# A minibinder for an ISAzo13 family transposase

The site on this ISAzo13 family transposase from Actinomycetes posed a problem of mixed chemistry. Small alanines and nonpolar valines and leucines lay among charged side chains, on helices and adjoining loops. A binder had to cover the greasy patches without stranding polar groups away from water.

Target sequence: MAIGADVESSLRAKFEAVLPHLDERSARLVLAGEARALGHGGIAAVARASGASRSRVQQGVAELDSGEKPLGRVRRTGGGRKPGR

Starting binder: DETWESLFIKVGGKDRFDSFMRSLSRHPTVERIFEPIMEDFLRRYRASGDDEAGAIKFRLIIDSFITLIAAARAANAAAEEEEEEEEEEEEE

Modelled complex:
Amino acid sequence: MAIGADVESSLRAKFEAVLPHLDERSARLVLAGEARALGHGGIAAVARASGASRSRVQQGVAELDSGEKPLGRVRRTGGGRKPGR
Amino acid sequence: DETWESLFIKVGGKDRFDSFMRSLSRHPTVERIFEPIMEDFLRRYRASGDDEAGAIKFRLIIDSFITLIAAARAANAAAEEEEEEEEEEEEE
């Protein structure tokens, strides 16, 4: 339930290894993935471990959920649904 | 010199490597983030000559991406479930 100091320390080491190599959007996605994995209280723990604001981590979670794609596609309007295959 | 793939296999085994590659290929957004990190990591790893410290950092980076892939998979699965439930509700 509560996220302990050991987990937070492990996250800090992880972020120190990975974040210096990432641009801002990539960093938000990595932060979000860790927050999701921790579940309840994960956003706060990731923010503490990374030094990022909770808002920055929450933005990454929203971006992760949107399924960002490298396509210059406009918003879908007409088709509606996927076939299922 | 080792590639990141050979290092992964050496540390985690072929089965874990194959599972990781399969998962990564299903998430191109994560794959696109992952490749530049591995290029930069390998450059620094080779320059350092410290195999043990490099292996520790490598494992930390891989763990971060395994976690990100799992989160991306969960997000995609949830979106598909919502779409199916909406269609079933319109069966009146």

All structures and binding outcomes here were computed predictions, and none was measured experimentally.

In the starting model, the binder's helix 4 laid L60, I61 and L68 against target residues including A17, V18 and L29, while helix 3 faced target H21, L22 and S26. Mutations always refer to the binder, and each variant was built on and compared with the best design so far.

## Helices 3 and 4 and the acidic tail

P36R/S64A was predicted to boost binding and became the best design so far. In helix 4, S64 had grazed target K14, V18, V30 and E34, whereas alanine settled against K14. In helix 3, P36 had made no steady contact, and arginine only brushed target D23. Removing a partly buried hydroxyl or a helix-straining proline could each have helped, even though binder I33, L68 and A71 lost some packing.

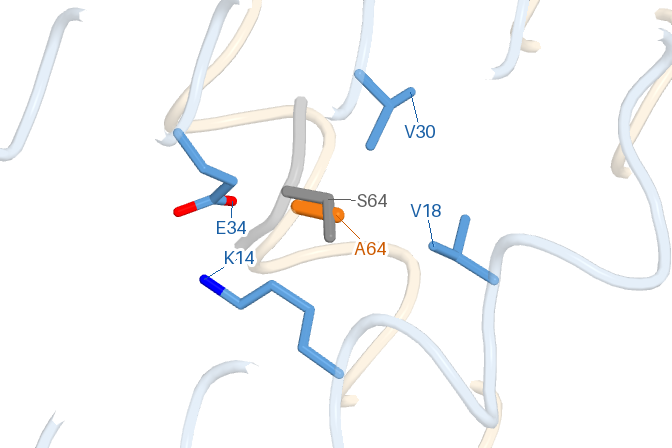
S64A beside target K14, V18, V30 and E34, with the old side chain gray, the new one orange and target residues blue. In every panel, a dashed line is a polar contact in that particular model; only those that persist from model to model count as bonds in the text.

The predicted effect of I61V/F65A was negative. I61 had covered target A17 and V18, but the shorter valine reached only V18. Alanine at 65 gave up the phenylalanine's light touch on V18, and the binder shifted. Trimming both side chains probably left this nonpolar patch underfilled.

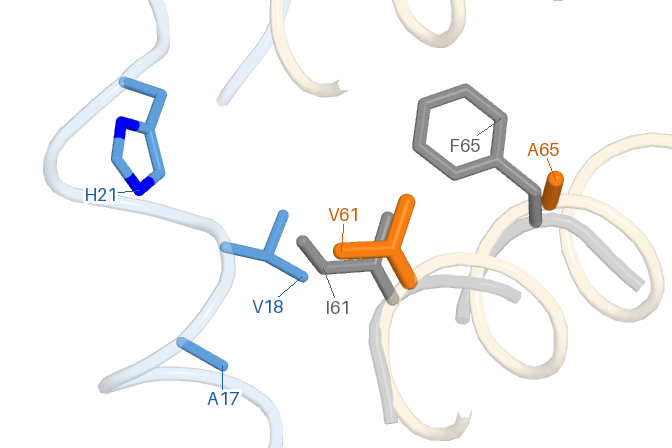
I61V/F65A near target A17, V18 and H21.

E86D/E90A was predicted to be neutral and was not kept. Neither position in the acidic tail held a steady target contact before or after.

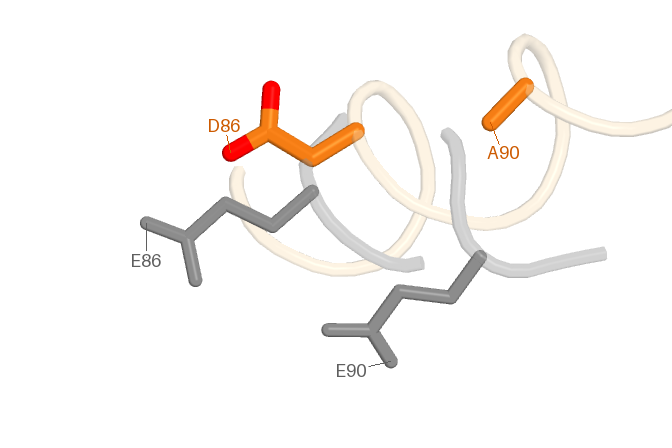
E86D/E90A, with the old binder laid onto the new pose and no target residue close enough to draw.

## Helix 4 opposite target L29

L68I/E90R was predicted to diminish binding sharply. L68 had rested on target L29, and the variant could not be placed with confidence. Because position 90 had been out of contact and had tolerated alanine, suspicion fell on the isoleucine, which branches closer to the backbone than leucine and fills space differently.

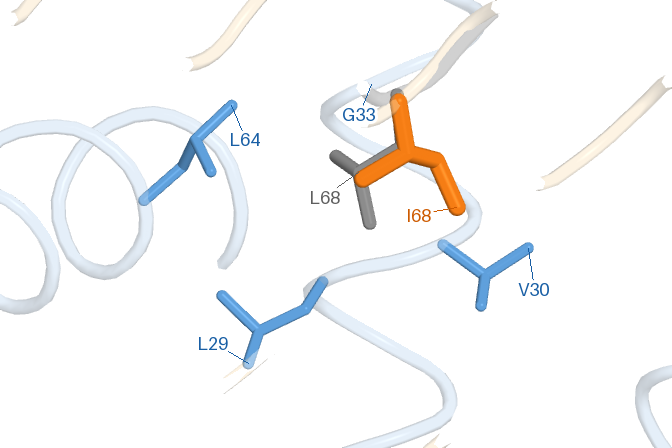
L68I near target L29, V30, G33 and L64.

L68R/A75G was far inferior by the score. No reliable binding arrangement emerged. Arginine brought a charge to the position that had covered target L29, while glycine replaced an alanine that skimmed target L64 and D65. Either charge burial or a loosened helix could have been responsible.

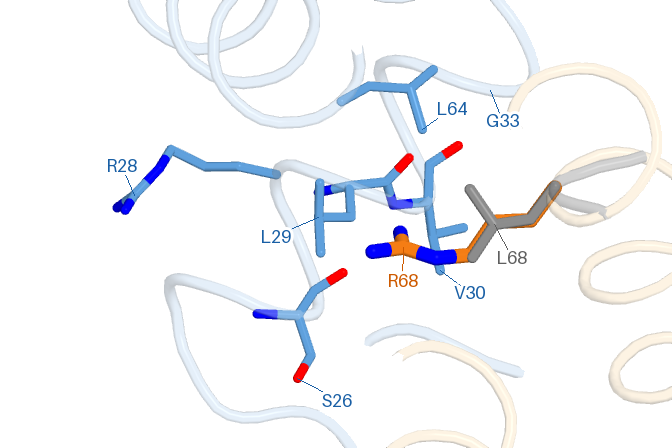
L68R laid onto the earlier design's pose, near target S26, R28, L29 and V30.

## Helix 3 along target H21 to S26

I33M/F41L was predicted to be deleterious. Methionine lay against target S26 as isoleucine had, but leucine lost the slight contact between F41 and target H21, and the binder moved. A more flexible side chain at 33 or the missing ring at 41 may have made the seating less secure.

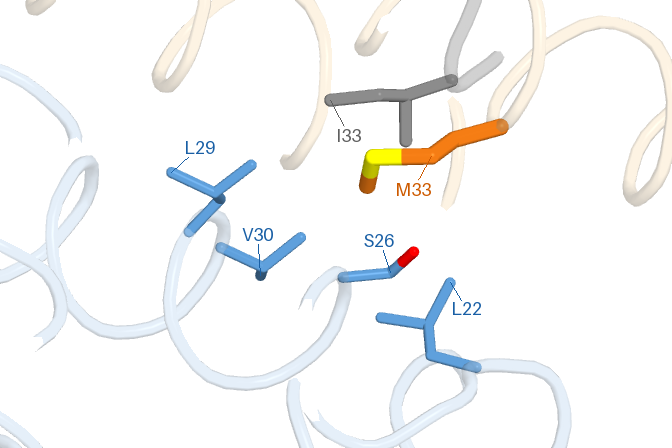
I33M near target L22, S26, L29 and V30.

R36K/E83A left predicted binding about the same and was set aside. Lysine kept both the positive charge and arginine's glancing approach to target D23, and position 83 remained out of contact.

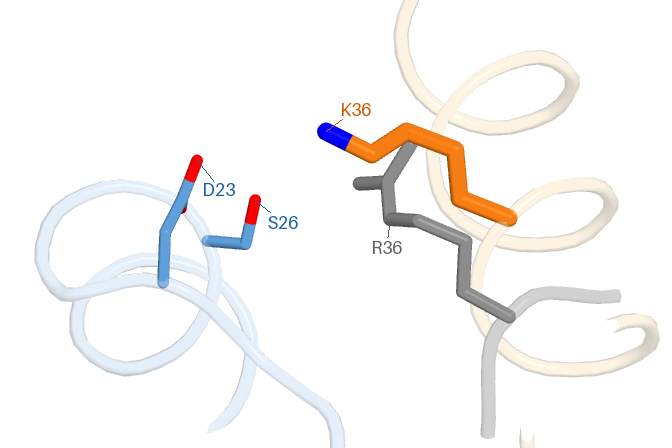
R36K near target D23 and S26.

S23R/I37A was superior by the score and was carried forward. Position 23, in helix 2, had no steady target contact with either side chain. I37 had pressed against target V18, H21 and L22, whereas alanine only skimmed H21 and L22. The contacts did not explain the gain, although a smaller residue may have eased crowding beside the target's loop.

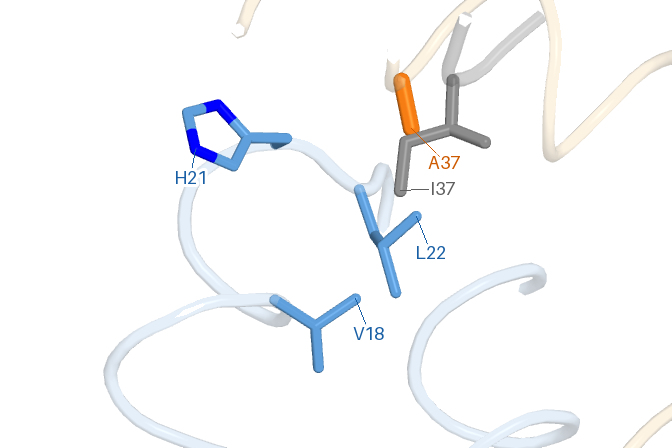
I37A near target V18, H21 and L22.

## The nonpolar face of the binder

For I33R/A64L, the predicted effect was strongly negative. I33 had sat against target S26 and A64 against target K14 and V18, but the variant's placement was uncertain. Both mutations added bulk at close contacts, and arginine added charge, so either might have held the proteins apart.

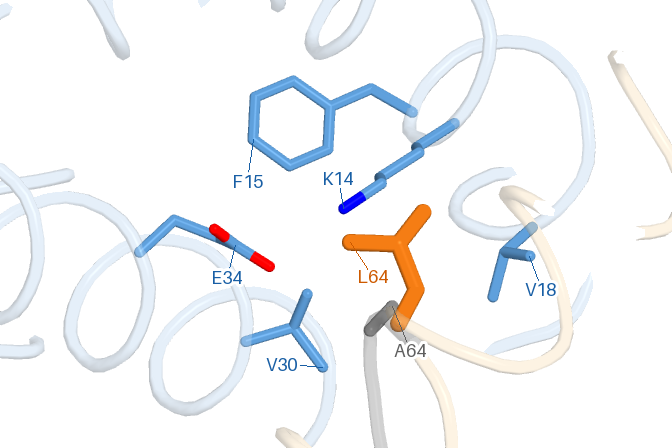
A64L among target K14, F15, V18, V30 and E34.

L60I/L68I was predicted to be severely deleterious. L60 had spanned target A13, K14 and A17, and isoleucine lost A13. At 68, the packing moved from target L29 to V30. As the binder shifted, its A64 left target V18, and new contacts from binder K57 to target H21 and binder A71 to target R36 did not compensate. Both variants containing L68I had fared very poorly, suggesting that side-chain shape mattered as well as hydrophobicity.

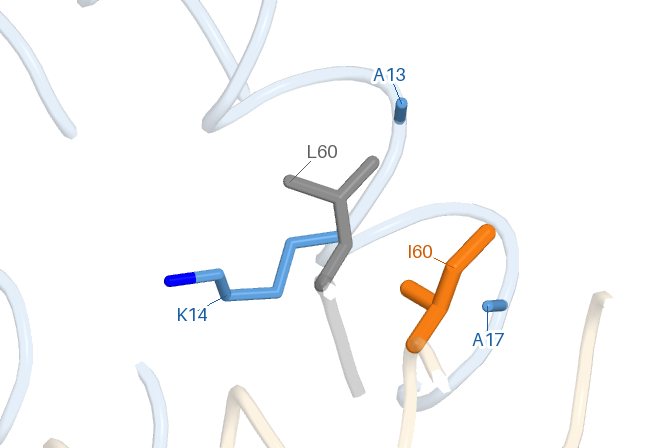
L60I near target A13, K14 and A17.

H27N/L68Q was inferior by the score. Glutamine traded the leucine's packing on target L29 for packing on V30 and hydrogen bonds to the backbone of both. Asparagine, in a binder loop, lost the histidine's faint contact with target E68. The new hydrogen bonds may not have repaid the cost of taking an amide out of water.

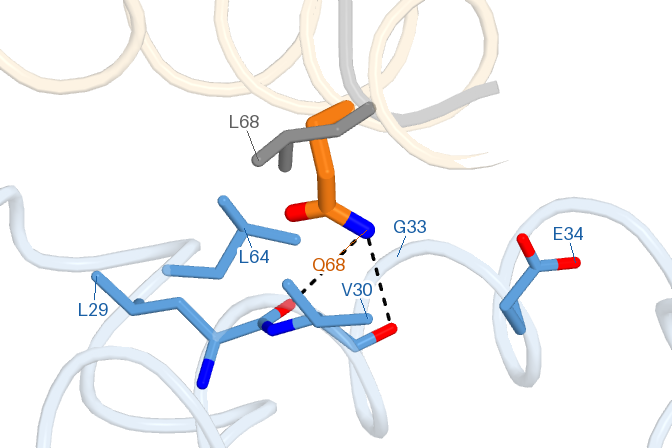
L68Q near target L29, V30, G33, E34 and L64.

A37S/I61Q was predicted to diminish binding greatly. The model found no dependable placement. I61 had covered target A17 and V18, whose side chains offer an amide no hydrogen-bonding partner, and A37 had lightly touched target H21 and L22. Making both positions polar plausibly undermined the nonpolar contact.

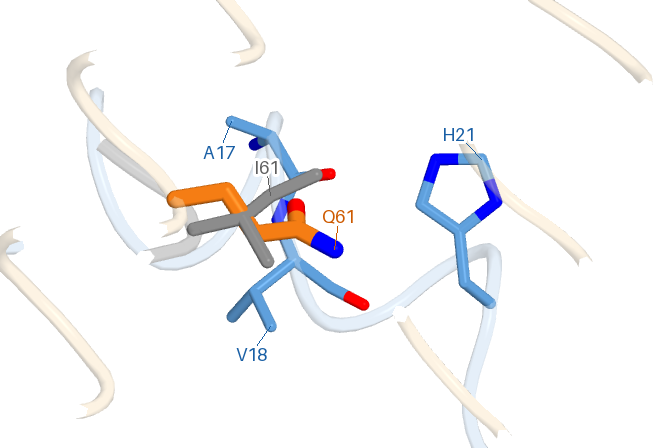
I61Q laid onto the earlier design's pose, near target A17, V18 and H21.

## Helix 3 and the target's polar residues

T29R/D40S was predicted to be beneficial and became the best design so far. T29 had only grazed target E68. Arginine formed a salt bridge with it, hydrogen-bonded to the backbone of target E63, and lay along target L29 and G67, despite the like charge of target R25 nearby. Serine at 40 preserved the aspartate's hydrogen bond and packing with target H21. The arginine's reach was the likelier source of the gain, though neither mutation was tried alone.

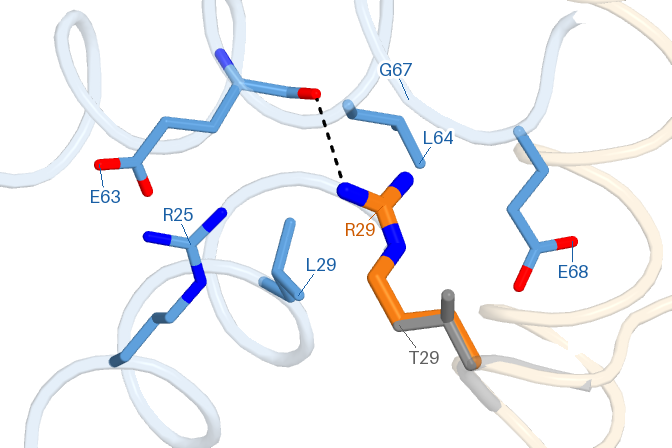
T29R near target R25, L29, E63, G67 and E68.

I33Q/F41M had a large negative predicted effect. Where I33 had simply rested on target S26, glutamine hydrogen-bonded to S26 and to the side chain and backbone of target D23, and packed against target H21 and L22. Methionine lost the contact of F41 with H21. The binder adopted a different pose, so the added bonds may have come at the expense of the overall fit.

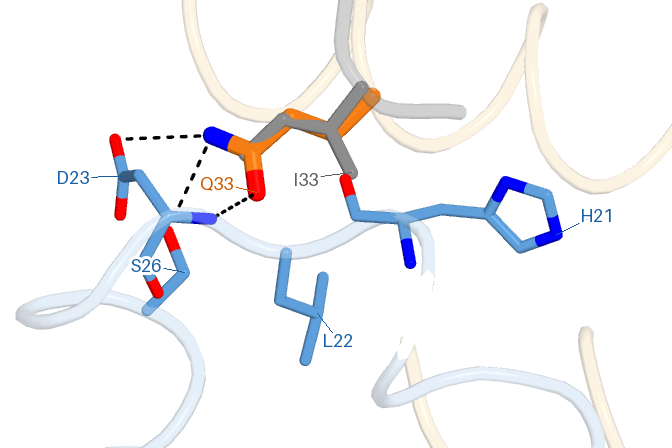
I33Q near target H21, L22, D23 and S26, with the old binder laid onto the I33Q/F41M pose.

I33Q/G54A was predicted to diminish binding. Glutamine made the same contacts, and position 54 had no steady target contact before or after. The binder shifted, bringing its A37 onto target H21 and its F65 onto target V18 and L22. Meanwhile, binder R29 lost its packing on target L29 and G67 and its hydrogen bond to the E63 backbone, apparently an unfavorable exchange.

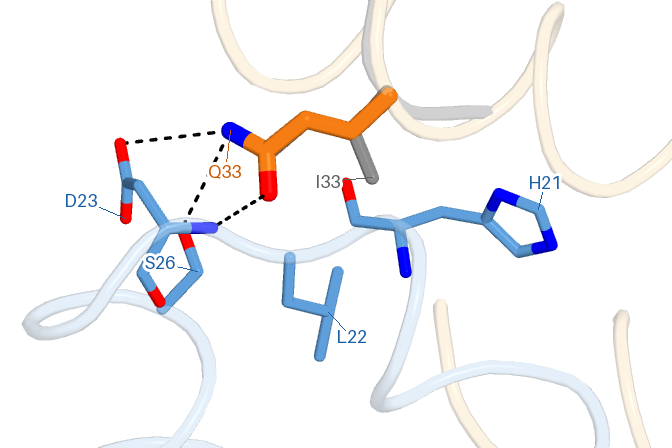
I33Q near target H21, L22, D23 and S26, with the old binder laid onto the I33Q/G54A pose.

By the score, I33Q/L60F was markedly inferior. Glutamine again bonded to target D23 and S26 and leaned on L22. Phenylalanine kept the leucine's contacts with target A13 and K14 but lost A17, and the binder sat in a different pose. The ring may have been a poor fit for the space leucine had filled.

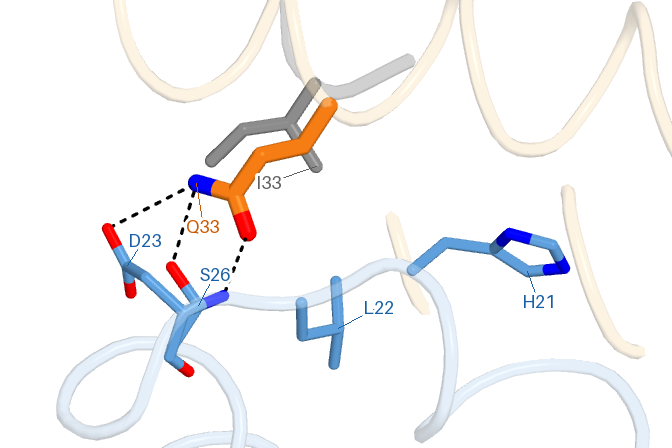
I33Q near target H21, L22, D23 and S26, with the old binder laid onto the I33Q/L60F pose.

The predicted effect of K10R/I33Q was negative. Position 10, in helix 1, stayed clear of the target, while glutamine bonded to target S26 and the D23 backbone and touched L22. Binder A37 and F65 again gained packing as R29 lost its hold on target L29, E63 and G67. The same shift with a different companion mutation pointed to the glutamine as its cause.

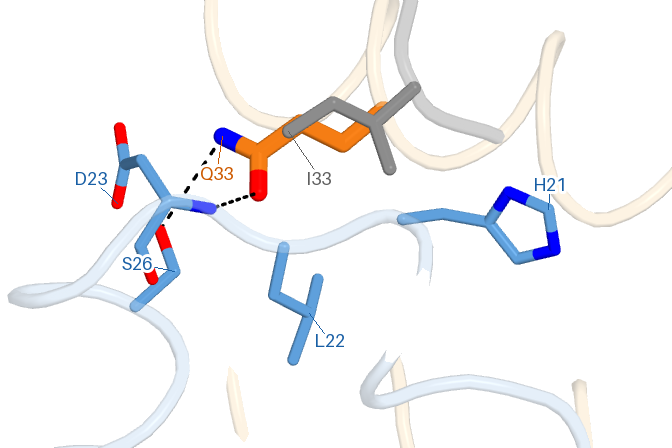
I33Q near target H21, L22, D23 and S26, with the old binder laid onto the K10R/I33Q pose.

I33Q/A74V was predicted to be deleterious. Glutamine engaged target H21, L22, D23 and S26. Valine packed against target L64, G67 and E68, where alanine had made no steady contact, and binder R36, A37 and F65 also gained packing. These additions evidently did not offset a shift that stripped the same contacts from binder R29.

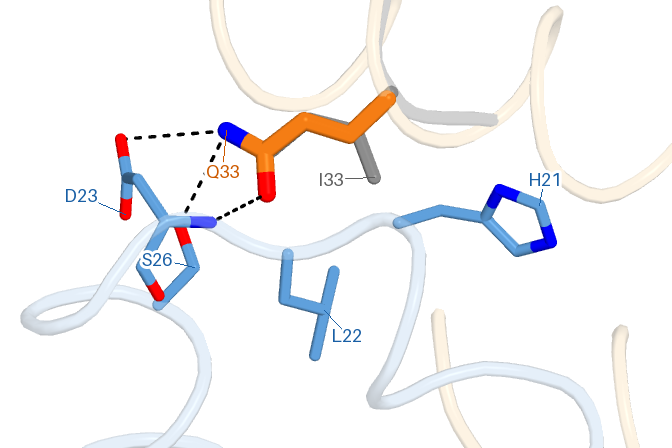
I33Q near target H21, L22, D23 and S26, with the old binder laid onto the I33Q/A74V pose.

I33Q/E52A was predicted to diminish binding substantially. Glutamine bonded to target D23 and S26 and lay on L22, and the binder again shifted in favor of its A37 and F65 at the expense of R29. Position 52 had no steady target contact either way, so the contacts did not explain why this drop was so large.

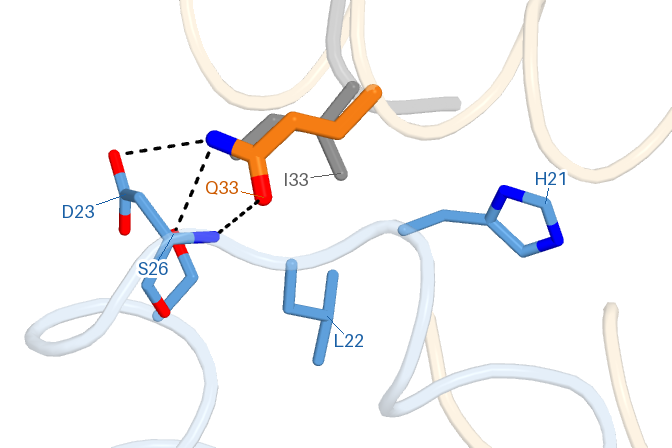
I33Q near target H21, L22, D23 and S26, with the old binder laid onto the I33Q/E52A pose.

## The whole interface

The best design overall combined P36R/S64A, S23R/I37A and T29R/D40S. It was far superior to the starting binder by the score, and its interface was predicted with confidence.

Final binder: DETWESLFIKVGGKDRFDSFMRRLSRHPRVERIFERAMESFLRRYRASGDDEAGAIKFRLIIDAFITLIAAARAANAAAEEEEEEEEEEEEE

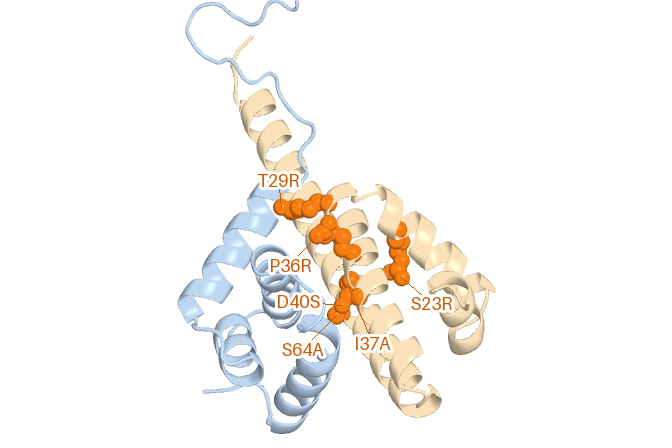
The final complex, with the target pale blue, the binder pale orange and side chains that differ from the start as orange spheres.

The predictions favored a closely fitted nonpolar stripe on helix 4: leucine at 60 over target A13, K14 and A17, isoleucine at 61 over target A17 and V18, a small alanine at 64 against target K14 and V18, and leucine at 68 on target L29. Binder K57, T67 and A71 extended the contact to target A17, E34 and G33, respectively.

On helix 3, they favored a long, positive arginine at 29 reaching target E68 and the E63 backbone, isoleucine at 33 against target S26, and alanine at 37. A hydrogen-bonding side chain at 40 and phenylalanine at 41 engaged target H21. Because mutations came in pairs, these individual preferences remained inferences.

The predictions argued against polar or reshaped replacements at 60, 61 and 68, bulk at 64, and glutamine at 33, whose extra hydrogen bonds always came with a displaced binder and weaker predicted binding. Trimming the acidic tail's charge made little difference. This target appeared to want snug nonpolar packing, with polar contacts that supported that arrangement from its edges.